Researcher: The target is a TatD DNase family protein from Actinomycetes: MIGSALPALDTHAHIAPDVTSKQIAALGQSVTFAMTRSLQEARQISSRRDPALVWGVGVHPGVPAARDGWNSRQFTELLGSFALVGEIGLDRRGGDLTRQRSIFRELLNIVQSEPLLVSIHSTGATSEVVEYLHNADMRGAILHWFNGDSDDISGALEIDAYFSVNAAMSEDQLRLLPPERVLTETDFPSRKVRARKPADTQRIEQLLSQVWGQTPEEVRARVWWNLRTLCETSGAIDRLPEPIADTLLYL

The starting binder is a nanobody, numbered sequentially rather than by an antibody scheme: EVQLVESGGGVVQPGGSLRLSCAASGFSISRSIMYWYRQAAGIERELIASIAIGDRTDYVDSVKGRFTISRDNSENTMYLQMNSLRAEDTGLYYCAALIIRPLGGGGASIRLYWGQGTLVTVSS

Predicted starting complex, target first:
Amino acid sequence: MIGSALPALDTHAHIAPDVTSKQIAALGQSVTFAMTRSLQEARQISSRRDPALVWGVGVHPGVPAARDGWNSRQFTELLGSFALVGEIGLDRRGGDLTRQRSIFRELLNIVQSEPLLVSIHSTGATSEVVEYLHNADMRGAILHWFNGDSDDISGALEIDAYFSVNAAMSEDQLRLLPPERVLTETDFPSRKVRARKPADTQRIEQLLSQVWGQTPEEVRARVWWNLRTLCETSGAIDRLPEPIADTLLYL
Amino acid sequence: EVQLVESGGGVVQPGGSLRLSCAASGFSISRSIMYWYRQAAGIERELIASIAIGDRTDYVDSVKGRFTISRDNSENTMYLQMNSLRAEDTGLYYCAALIIRPLGGGGASIRLYWGQGTLVTVSS
């Protein structure tokens, strides 16, 4: 899609904390949710005001240094500066799963009643993540790169979760997801997704176009409408950068 | 029934001007994102201009400064003013509308509707 009136929407990407305004402008007409992996990274970016980015405060479950830096008081102090918590969750391949579960439980207890978006990692732990979310009062959950089965999907829907999907997912996986709960992502710089940059969502939009039987423009509009619905029900819209909130309000 | 009807196409010499109209029915253009596309022979249809809710406009580089998209909400009609026309502007011009209709229960119908096109020929 060349020259679409709606920005490309990437709800899960990694962007360097020292990114320049020129580099962000080079992404084009886009909105990107930029995950941090640790409280140290989140602190580095906490004073940034980037109109096209939604920065998250995260503690990546698969990164030992992120787990080692976990501090519930520091997280709570940072939280007031963010509309997004991400990336958090469980990663069965990341080691020390007992520590991961302890951190994830603490994070969920802190954020569950807040008007926030929450991007959640679940490598090898999808069913377990869904179970944790059932025990929380979550309103803004986004299940990043979700690869659960029909039972996992049903459980996620019971807690009003959304799914951010990328071009590495198969058409069969994408068909399992209800279109009204789908958001797009790149997981940049993932080698599996192979996005050229953050907000390079054309490939996943083409896949969804095939799966849904809609044009890529209709796909992007649906993804934006899904985000609007999520932000309204979670209350997160009041914390978003003004240009992004405006895009949602004028849909 | 959603309908989009283009008019105003014709034959014009290089450097000339045309004004295309897109009359809409079955929905309000004030609550939709509206587009102009063009299709030259043997080429895929390309987006050339858009007007979003709140009247933010955007253009591809090849038409910036020469074409102006606008709309008259009271007439439910969108326009494309084309100035300084060139031979490469020859083609079928389509209007399109991206219409979002909220459904009960939190869902939405989201569809891109097309007009039938109006032919613009720029020839010496």
């Amino acid at each position: 899609m060349i020259g679409s009136a709606l920005p490309a929407l990437d709800t899960h990407a990694h962007i360097a904390p020292d990114v320049t305004s020129k580099q962000i402008a080079a992404l084009g007409q886009s909105v990107t949710f930029a995950m941090t992996r640790s409280l140290q990274e989140a602190r580095q970016i906490s004073s940034r005001r980037d109109p096209a980015l939604v920065w998250g405060v995260g503690v990546h479950p698969g990164v030992p240094a992120a787990r080692d830096g976990w501090n519930s008081r520091q997280f709570t102090e940072l939280l007031g500066s963010f509309a997004l918590v991400g990336e958090i969750g469980l990663d069965r391949r990341g080691g020390d799963l007992t520590r991961q579960r302890s951190i994830f439980r603490e994070l969920l207890n802190i954020v569950q009643s807040e008007p926030l978006l929450v991007s959640i990692h679940s490598t090898g732990a999808t069913s377990e993540v869904v179970e944790y979310l059932h025990n929380a009062d979550m309103r803004g959950a986004i299940l990043h790169w979700f690869n659960g089965d029909s039972d996992d999907i049903s459980g996620a829907l019971e807690i009003d979760a959304y799914f951010s999907v990328n071009a590495a997912m198969s058409e069969d996986q994408l068909r399992l997801l209800p279109p009204e709960r789908v958001l797009t992502e790149t997981d940049f710089p993932s080698r599996k997704v192979r996005a050229r940059k953050p907000a390079d969502t054309q490939r996943i939009e083409q896949l969804l176009s095939q799966v849904w039987g809609q044009t890529p423009e209709e796909v992007r509009a649906r993804v934006w409408w899904n985000l609007r619905t999520l932000c309204e029900t979670s209350g997160a819209i009041d914390r978003l950068p003004e240009p992004i909130a405006d895009t949602l309000l004028y849909l | 029934e959603v309908q989009l009807v283009e008019s105003g196409g014709g034959v014009v010499q290089p450097g000339g001007s045309l004004r295309l109209s897109c009359a809409a029915s079955g929905f309000s253009i004030s609550r939709s994102i509206m587009y102009w596309y063009r299709q030259a022979a043997g080429i895929e249809r390309e987006l050339i201009a858009s007007i979003a809710i709140g009247d933010r406009t955007d253009y591809v580089d090849s038409v910036k400064g020469r074409f102006t998209i606008s709309r008259d909400n009271s007439e439910n009609t969108m326009y494309l003013q084309m100035n300084s026309l060139r031979a490469e502007d020859t083609g079928l011009y389509y209007c399109a509308a991206l219409i979002i209709r909220p459904l009960g229960g939190g869902g939405a119908s989201i569809r891109l509707y097309w007009g039938q096109g109006t032919l613009v020929t720029v020839s010496s």

How does it sit?

Modeller: Every structure and outcome here is computed, with nothing measured. The binder's CDR3 lies along the helical target residues Glu217, Glu218, Ala221, Arg222 and Trp225, combining nonpolar packing with backbone hydrogen bonds. CDR1 and the framework meet the target's N-terminal loop, while CDR2 reaches its C-terminal Tyr250 and Leu251. This is the first baseline.

Researcher: What do p.Tyr35Arg in CDR1 and p.Leu98Met in CDR3 do?

Modeller: They bring a large predicted loss. Binder Tyr35 rests on target Ala5, and binder Leu98 on target Glu218 and Ala221. The mutant has no reliable placement, so neither edit can be singled out.

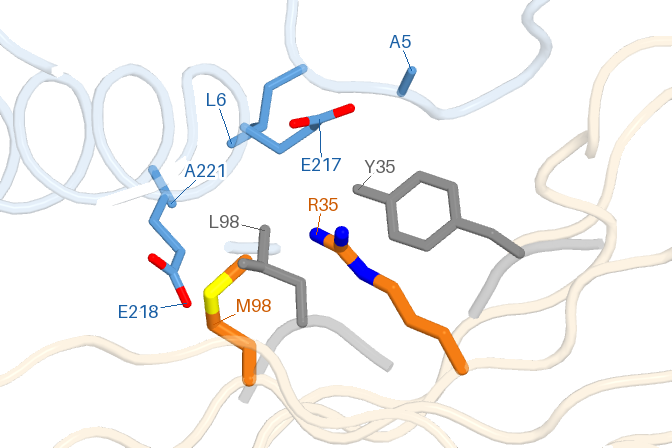
Edits p.Leu98Met and p.Tyr35Arg, old side chains gray and new orange, with target Ala5, Glu218 and Ala221 in blue. Dashes in these pictures mark polar contacts in a single prediction; the text goes by what most predictions agree on, which may be fewer bonds.

Researcher: And p.Ile53Tyr in CDR2, with p.Ala108Leu and p.Leu112Asn in CDR3?

Modeller: That scores far below the baseline. The original side chains pack against target Tyr250 and Leu251, Trp225, and Glu217 and Glu218, respectively. Added bulk or lost nonpolar surface may matter, but the mutant's position is uncertain.

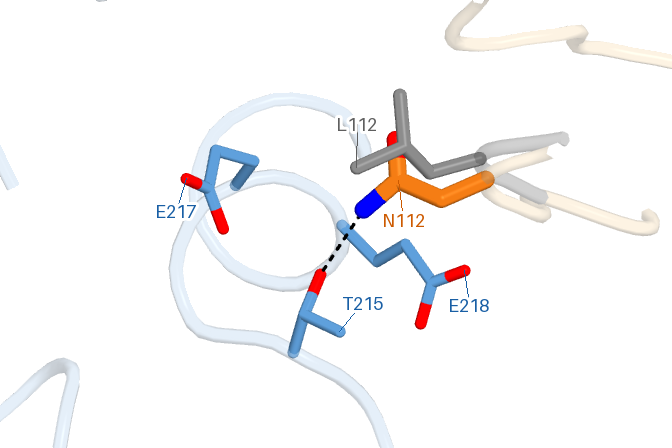
Edit p.Leu112Asn beside target Glu217 and Glu218.

Researcher: What about p.Gly54Arg in CDR2 with p.Leu112Met?

Modeller: The predicted effect is positive, and both carry forward. Where glycine has no stable partner, binder Arg54 forms a salt bridge with target Asp246 and lies against target Tyr250. Binder Met112 keeps the packing and backbone bond to target Glu218. Arginine's reach plausibly helps, though its contribution is not isolated.

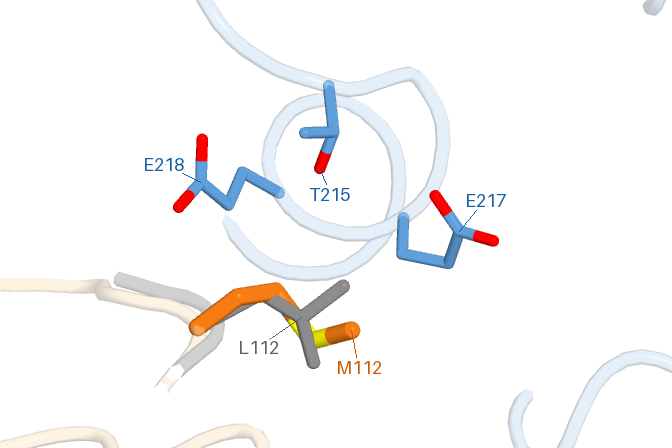
Edit p.Leu112Met beside target Glu217 and Glu218.

Researcher: How do p.Ser50Leu and p.Ile53Trp, both in CDR2, fare?

Modeller: They score far below the new baseline. Binder Ser50 only grazes the target's N-terminal loop, and binder Ile53 meets its C-terminus. Both replacements are larger and might crowd these sites, but no dependable arrangement emerges.

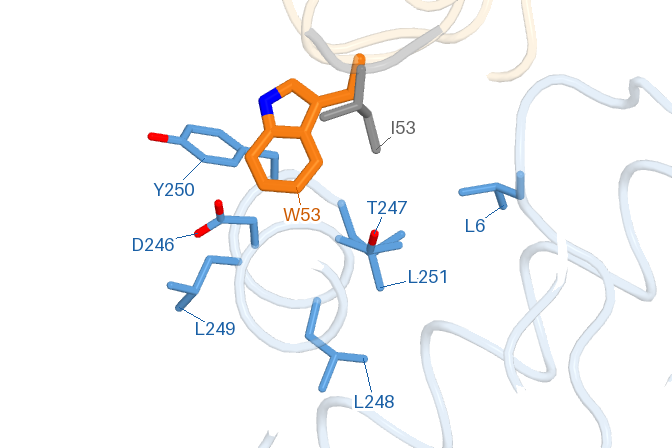
Edit p.Ile53Trp, overlaid on the baseline pose, with target Tyr250 and Leu251.

Researcher: Suppose p.Ile53Trp comes with p.Ile110Leu in CDR3?

Modeller: Again the predicted loss is large, with no trustworthy pose. Binder Ile110 sits against target Ala221 and Arg222, and leucine branches differently. Every mutant with an aromatic at binder position 53 loses, suggesting limited room, although each carries other edits.

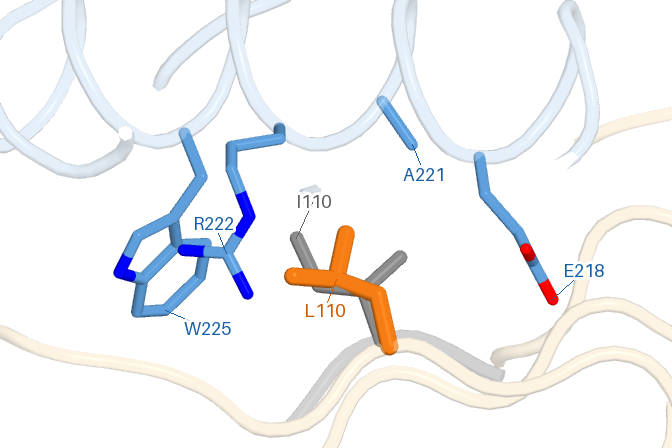
Edit p.Ile110Leu near target Ala221 and Arg222.

Researcher: What of p.Arg31Glu in CDR1 and p.Asp58Trp in CDR2?

Modeller: The predicted effect is strongly negative. Binder Arg31 has no consistent contact, while binder Asp58 touches target Gly3. Without a credible complex, the charge reversal and the bulky ring both remain suspects.

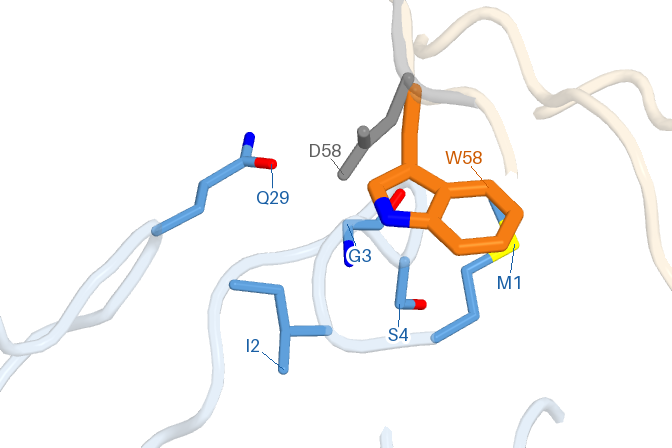
Edit p.Asp58Trp, overlaid on the baseline pose, near target Gly3 and Gln29.

Researcher: And p.Tyr35Leu, p.Ile53Val and p.Asp58Glu together?

Modeller: They give a predicted gain and join the baseline. Binder position 35 moves from target Glu217 to Ala5. Binder Val53 keeps target Tyr250 but not Leu251, and binder Glu58 has no steady partner. The nanobody shifts, bringing its framework Tyr37, Glu44 and Arg45 onto target Met1 and Ile2. Smaller side chains at 35 and 53 may permit this reseating.

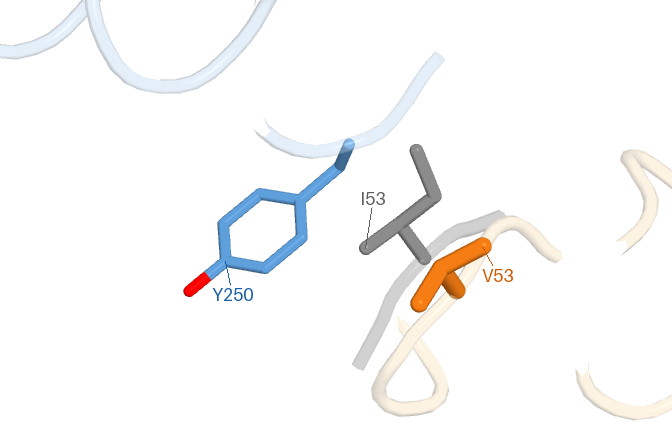
Edit p.Ile53Val by target Tyr250, with the old binder overlaid on the new pose.

Researcher: How about p.Arg54Val, with p.Ile100Met and p.Met112Asn in CDR3?

Modeller: This mutant scores far below the baseline. Binder positions 54 and 100 keep their partners, but Asn112 retains only its backbone bond, losing the packing against target Glu217 and Glu218. The pose shifts, and the framework releases target Met1 and Ile2. A short polar side chain may cover the glutamates' carbon stems poorly.

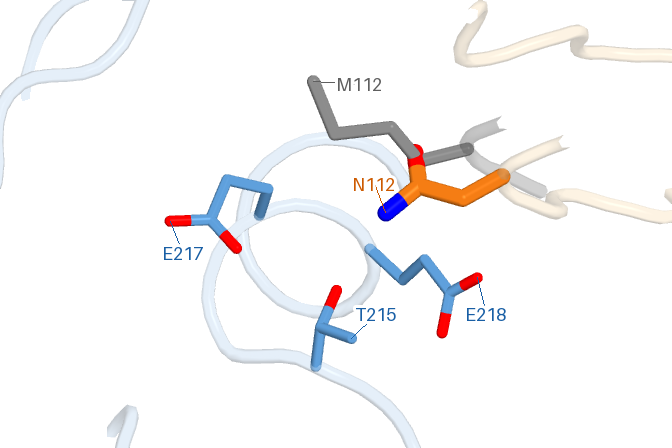
Edit p.Met112Asn beside target Glu217 and Glu218.

Researcher: What comes of p.Arg54Trp, with p.Pro102Ile and p.Gly106Met in CDR3?

Modeller: A predicted loss. Binder positions 54 and 102 still meet target Tyr250 and Trp225, respectively, and methionine packs against target Thr229, which glycine only brushes. These contacts do not explain the decline.

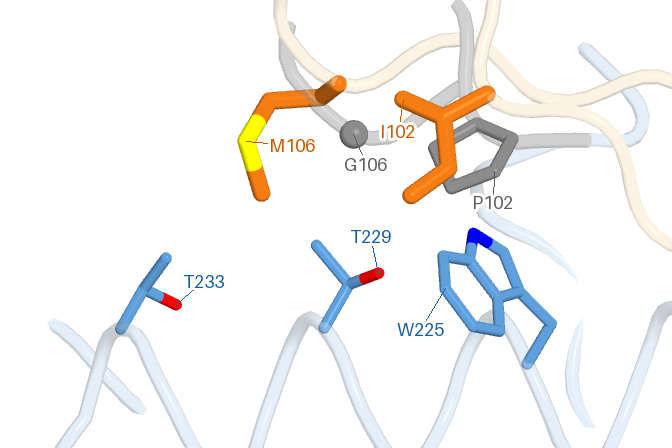
Edits p.Gly106Met and p.Pro102Ile near target Trp225 and Thr229.

Researcher: And p.Leu35Asn alone?

Modeller: It scores above the baseline and is kept. Asparagine gives up leucine's contact with target Ala5, and the pose shifts. The framework contacts gained earlier at target Met1 and Ile2 go, but binder Tyr37 hydrogen-bonds to target Glu217, and binder Ser50 to the backbone of target Ala5. The benefit seems indirect, since Asn35 has no stable target partner.

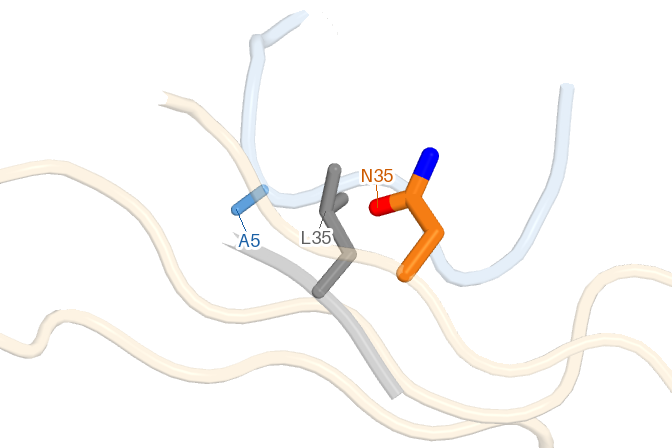
Edit p.Leu35Asn with target Ala5.

Researcher: What happens with p.Arg54Val and p.Ile110Glu?

Modeller: There is a large predicted loss, and no convincing placement. Valine cannot make binder Arg54's side-chain hydrogen bond to target Tyr250. Binder Ile110 packs against target Glu218, Ala221 and Arg222, where an added carboxylate might be repelled by the glutamate.

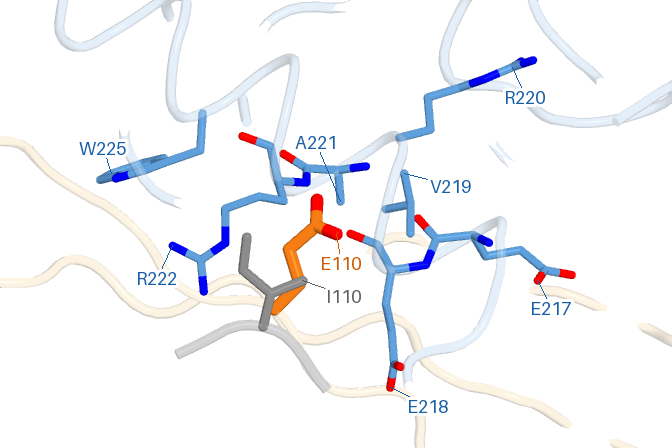
Edit p.Ile110Glu, overlaid on the baseline pose, with target Glu218, Ala221 and Arg222.

Researcher: And p.Ile100Thr with p.Pro102Asn?

Modeller: The predicted effect is sharply negative. Both original residues lie against target Trp225, and the isoleucine also reaches target Leu251. Polar replacements probably suit this hydrophobic patch poorly, though the mutant's pose is unresolved.

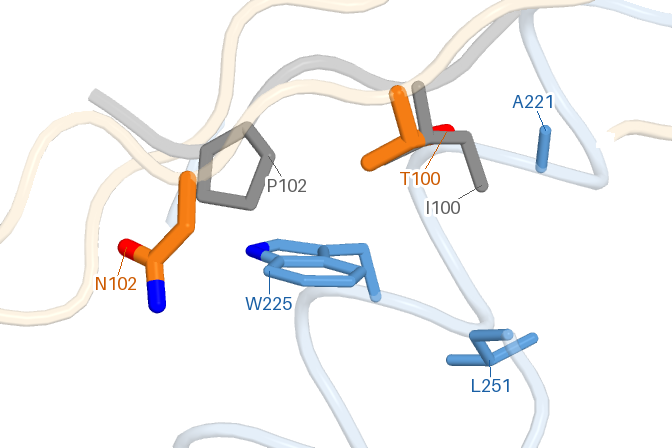
Edits p.Ile100Thr and p.Pro102Asn near target Trp225 and Leu251.

Researcher: What about p.Tyr59Leu in CDR2 with p.Gly106Tyr?

Modeller: It scores about level, so the baseline stays. Binder position 59 loses a faint touch on target Gly3. Binder position 106 trades backbone bonds to target Trp225 and Thr229 for packing against target Thr229 and Thr233, perhaps an even exchange.

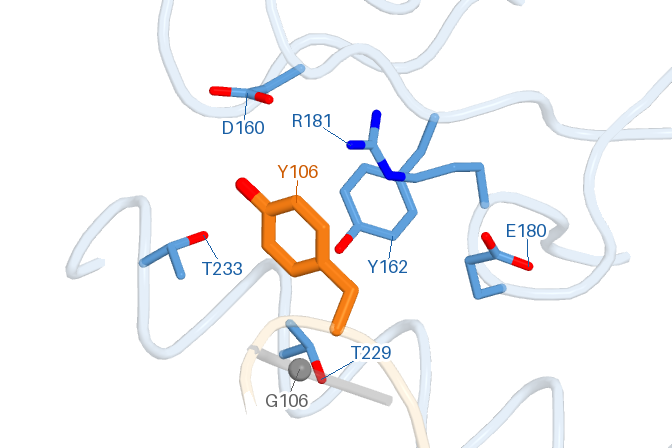
Edit p.Gly106Tyr near target Thr229 and Thr233.

Researcher: How do p.Arg54Asp and p.Glu58Asp compare?

Modeller: They score far below the baseline, without a reliable pose. In the baseline, binder Arg54 engages target Tyr250, and binder Glu58 now lies along target Gly3, Ser4, Ala5 and Gln29. Aspartate may be too short for either role, and it reverses the charge at 54.

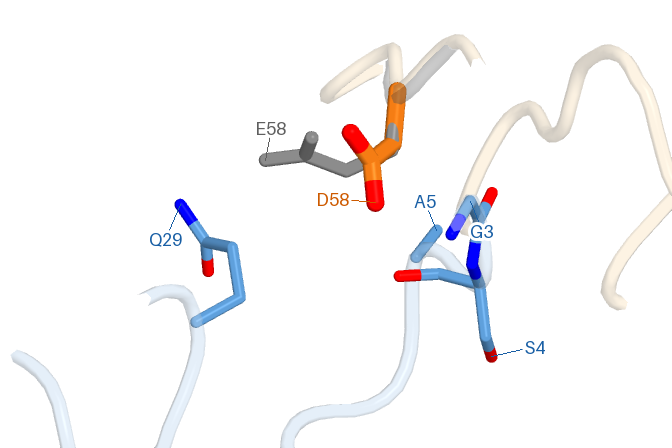
Edit p.Glu58Asp, overlaid on the baseline pose, with target Gly3, Ser4, Ala5 and Gln29.

Researcher: And p.Glu58Tyr, with p.Ile110Phe and p.Arg111Lys in CDR3?

Modeller: A large predicted loss follows. Binder Tyr58 loses target Ala5, binder Phe110 exchanges target Glu218 for Trp225, and binder position 111 still only skims target Glu218. Binder Val60 leaves target Ile2, and binder Gly106 loses its backbone bonds. The rings may disturb the surrounding fit.

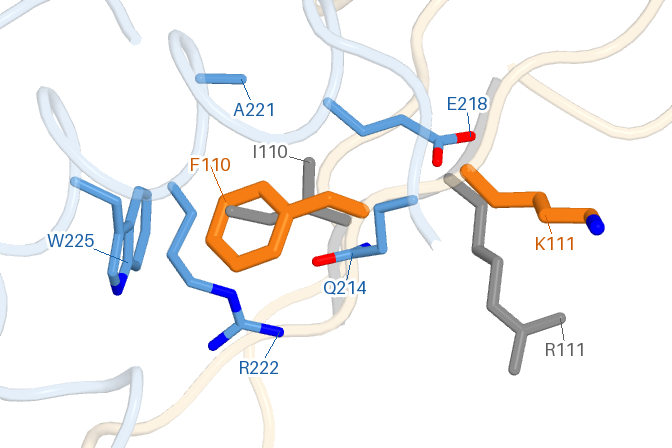
Edits p.Ile110Phe and p.Arg111Lys near target Glu218, Arg222 and Trp225.

Researcher: What does p.Ala108Tyr do by itself?

Modeller: Its predicted effect is strongly negative. Tyrosine preserves alanine's backbone bond to target Arg222 and its packing against target Trp225. However, binder Pro102 and Gly106 lose their hold on that tryptophan, and binder Ile100 leaves target Leu251. The larger side chain appears to displace its neighbours.

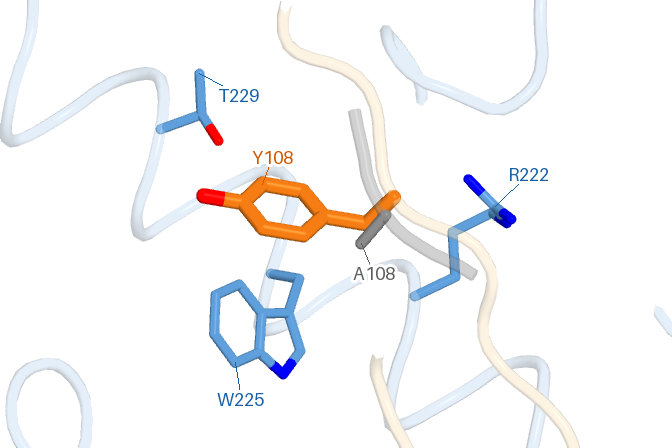
Edit p.Ala108Tyr beside target Arg222, Trp225 and Thr229.

Researcher: What about p.Val53Asn, p.Arg54Lys and p.Met112Gln?

Modeller: The mutant scores far below the baseline and cannot be placed with confidence. Binder Val53 and Arg54 cover target Tyr250, while binder Met112 covers target Glu217 and Glu218. Replacing nonpolar groups with amides may cost packing, but lysine's share is unknown.

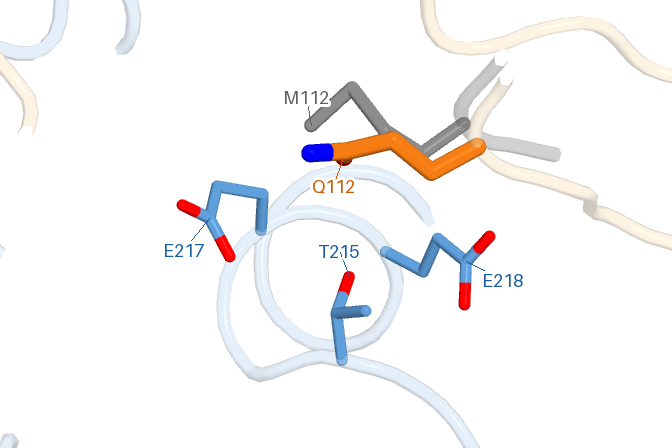
Edit p.Met112Gln, overlaid on the baseline pose, with target Glu217 and Glu218.

Researcher: Which design is best overall?

Modeller: The one carrying p.Tyr35Asn, p.Ile53Val, p.Gly54Arg, p.Asp58Glu and p.Leu112Met. It scores far above the start, with a confidently predicted interface: EVQLVESGGGVVQPGGSLRLSCAASGFSISRSIMNWYRQAAGIERELIASIAVRDRTEYVDSVKGRFTISRDNSENTMYLQMNSLRAEDTGLYYCAALIIRPLGGGGASIRMYWGQGTLVTVSS

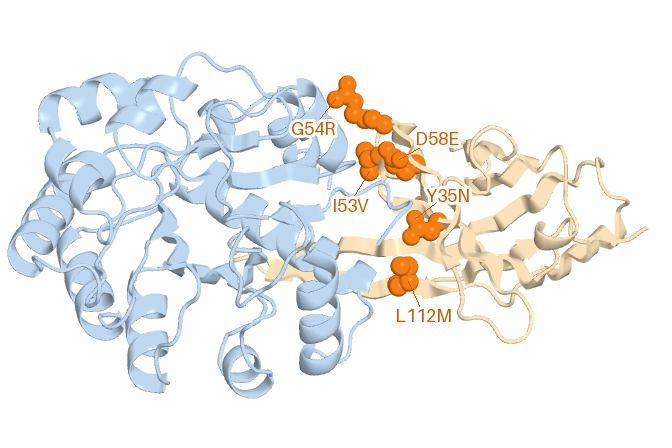
The final complex, target pale blue and binder pale orange, with side chains changed from the start as orange spheres.

Researcher: So what does this target want from a binder?

Modeller: The predictions favor a nonpolar CDR3 face. Binder Leu98, Ile110 and Met112 cover the target helix around Glu218 and Ala221, while binder Ile100, Pro102 and a small Ala108 surround target Trp225, supported by backbone hydrogen bonds.

At target Tyr250, they favor a compact aliphatic residue at binder position 53 beside arginine at 54. Binder Ser50, Arg56 and Glu58 line the target's N-terminal loop, and binder Tyr37 hydrogen-bonds to target Glu217. Asparagine is preferred to leucine at binder position 35.

They disfavor bulk at binder position 108 and, less certainly because those edits come in combinations, aromatics at 53 or 58, replacing Arg54, and polar side chains at 100, 102, 110 or 112.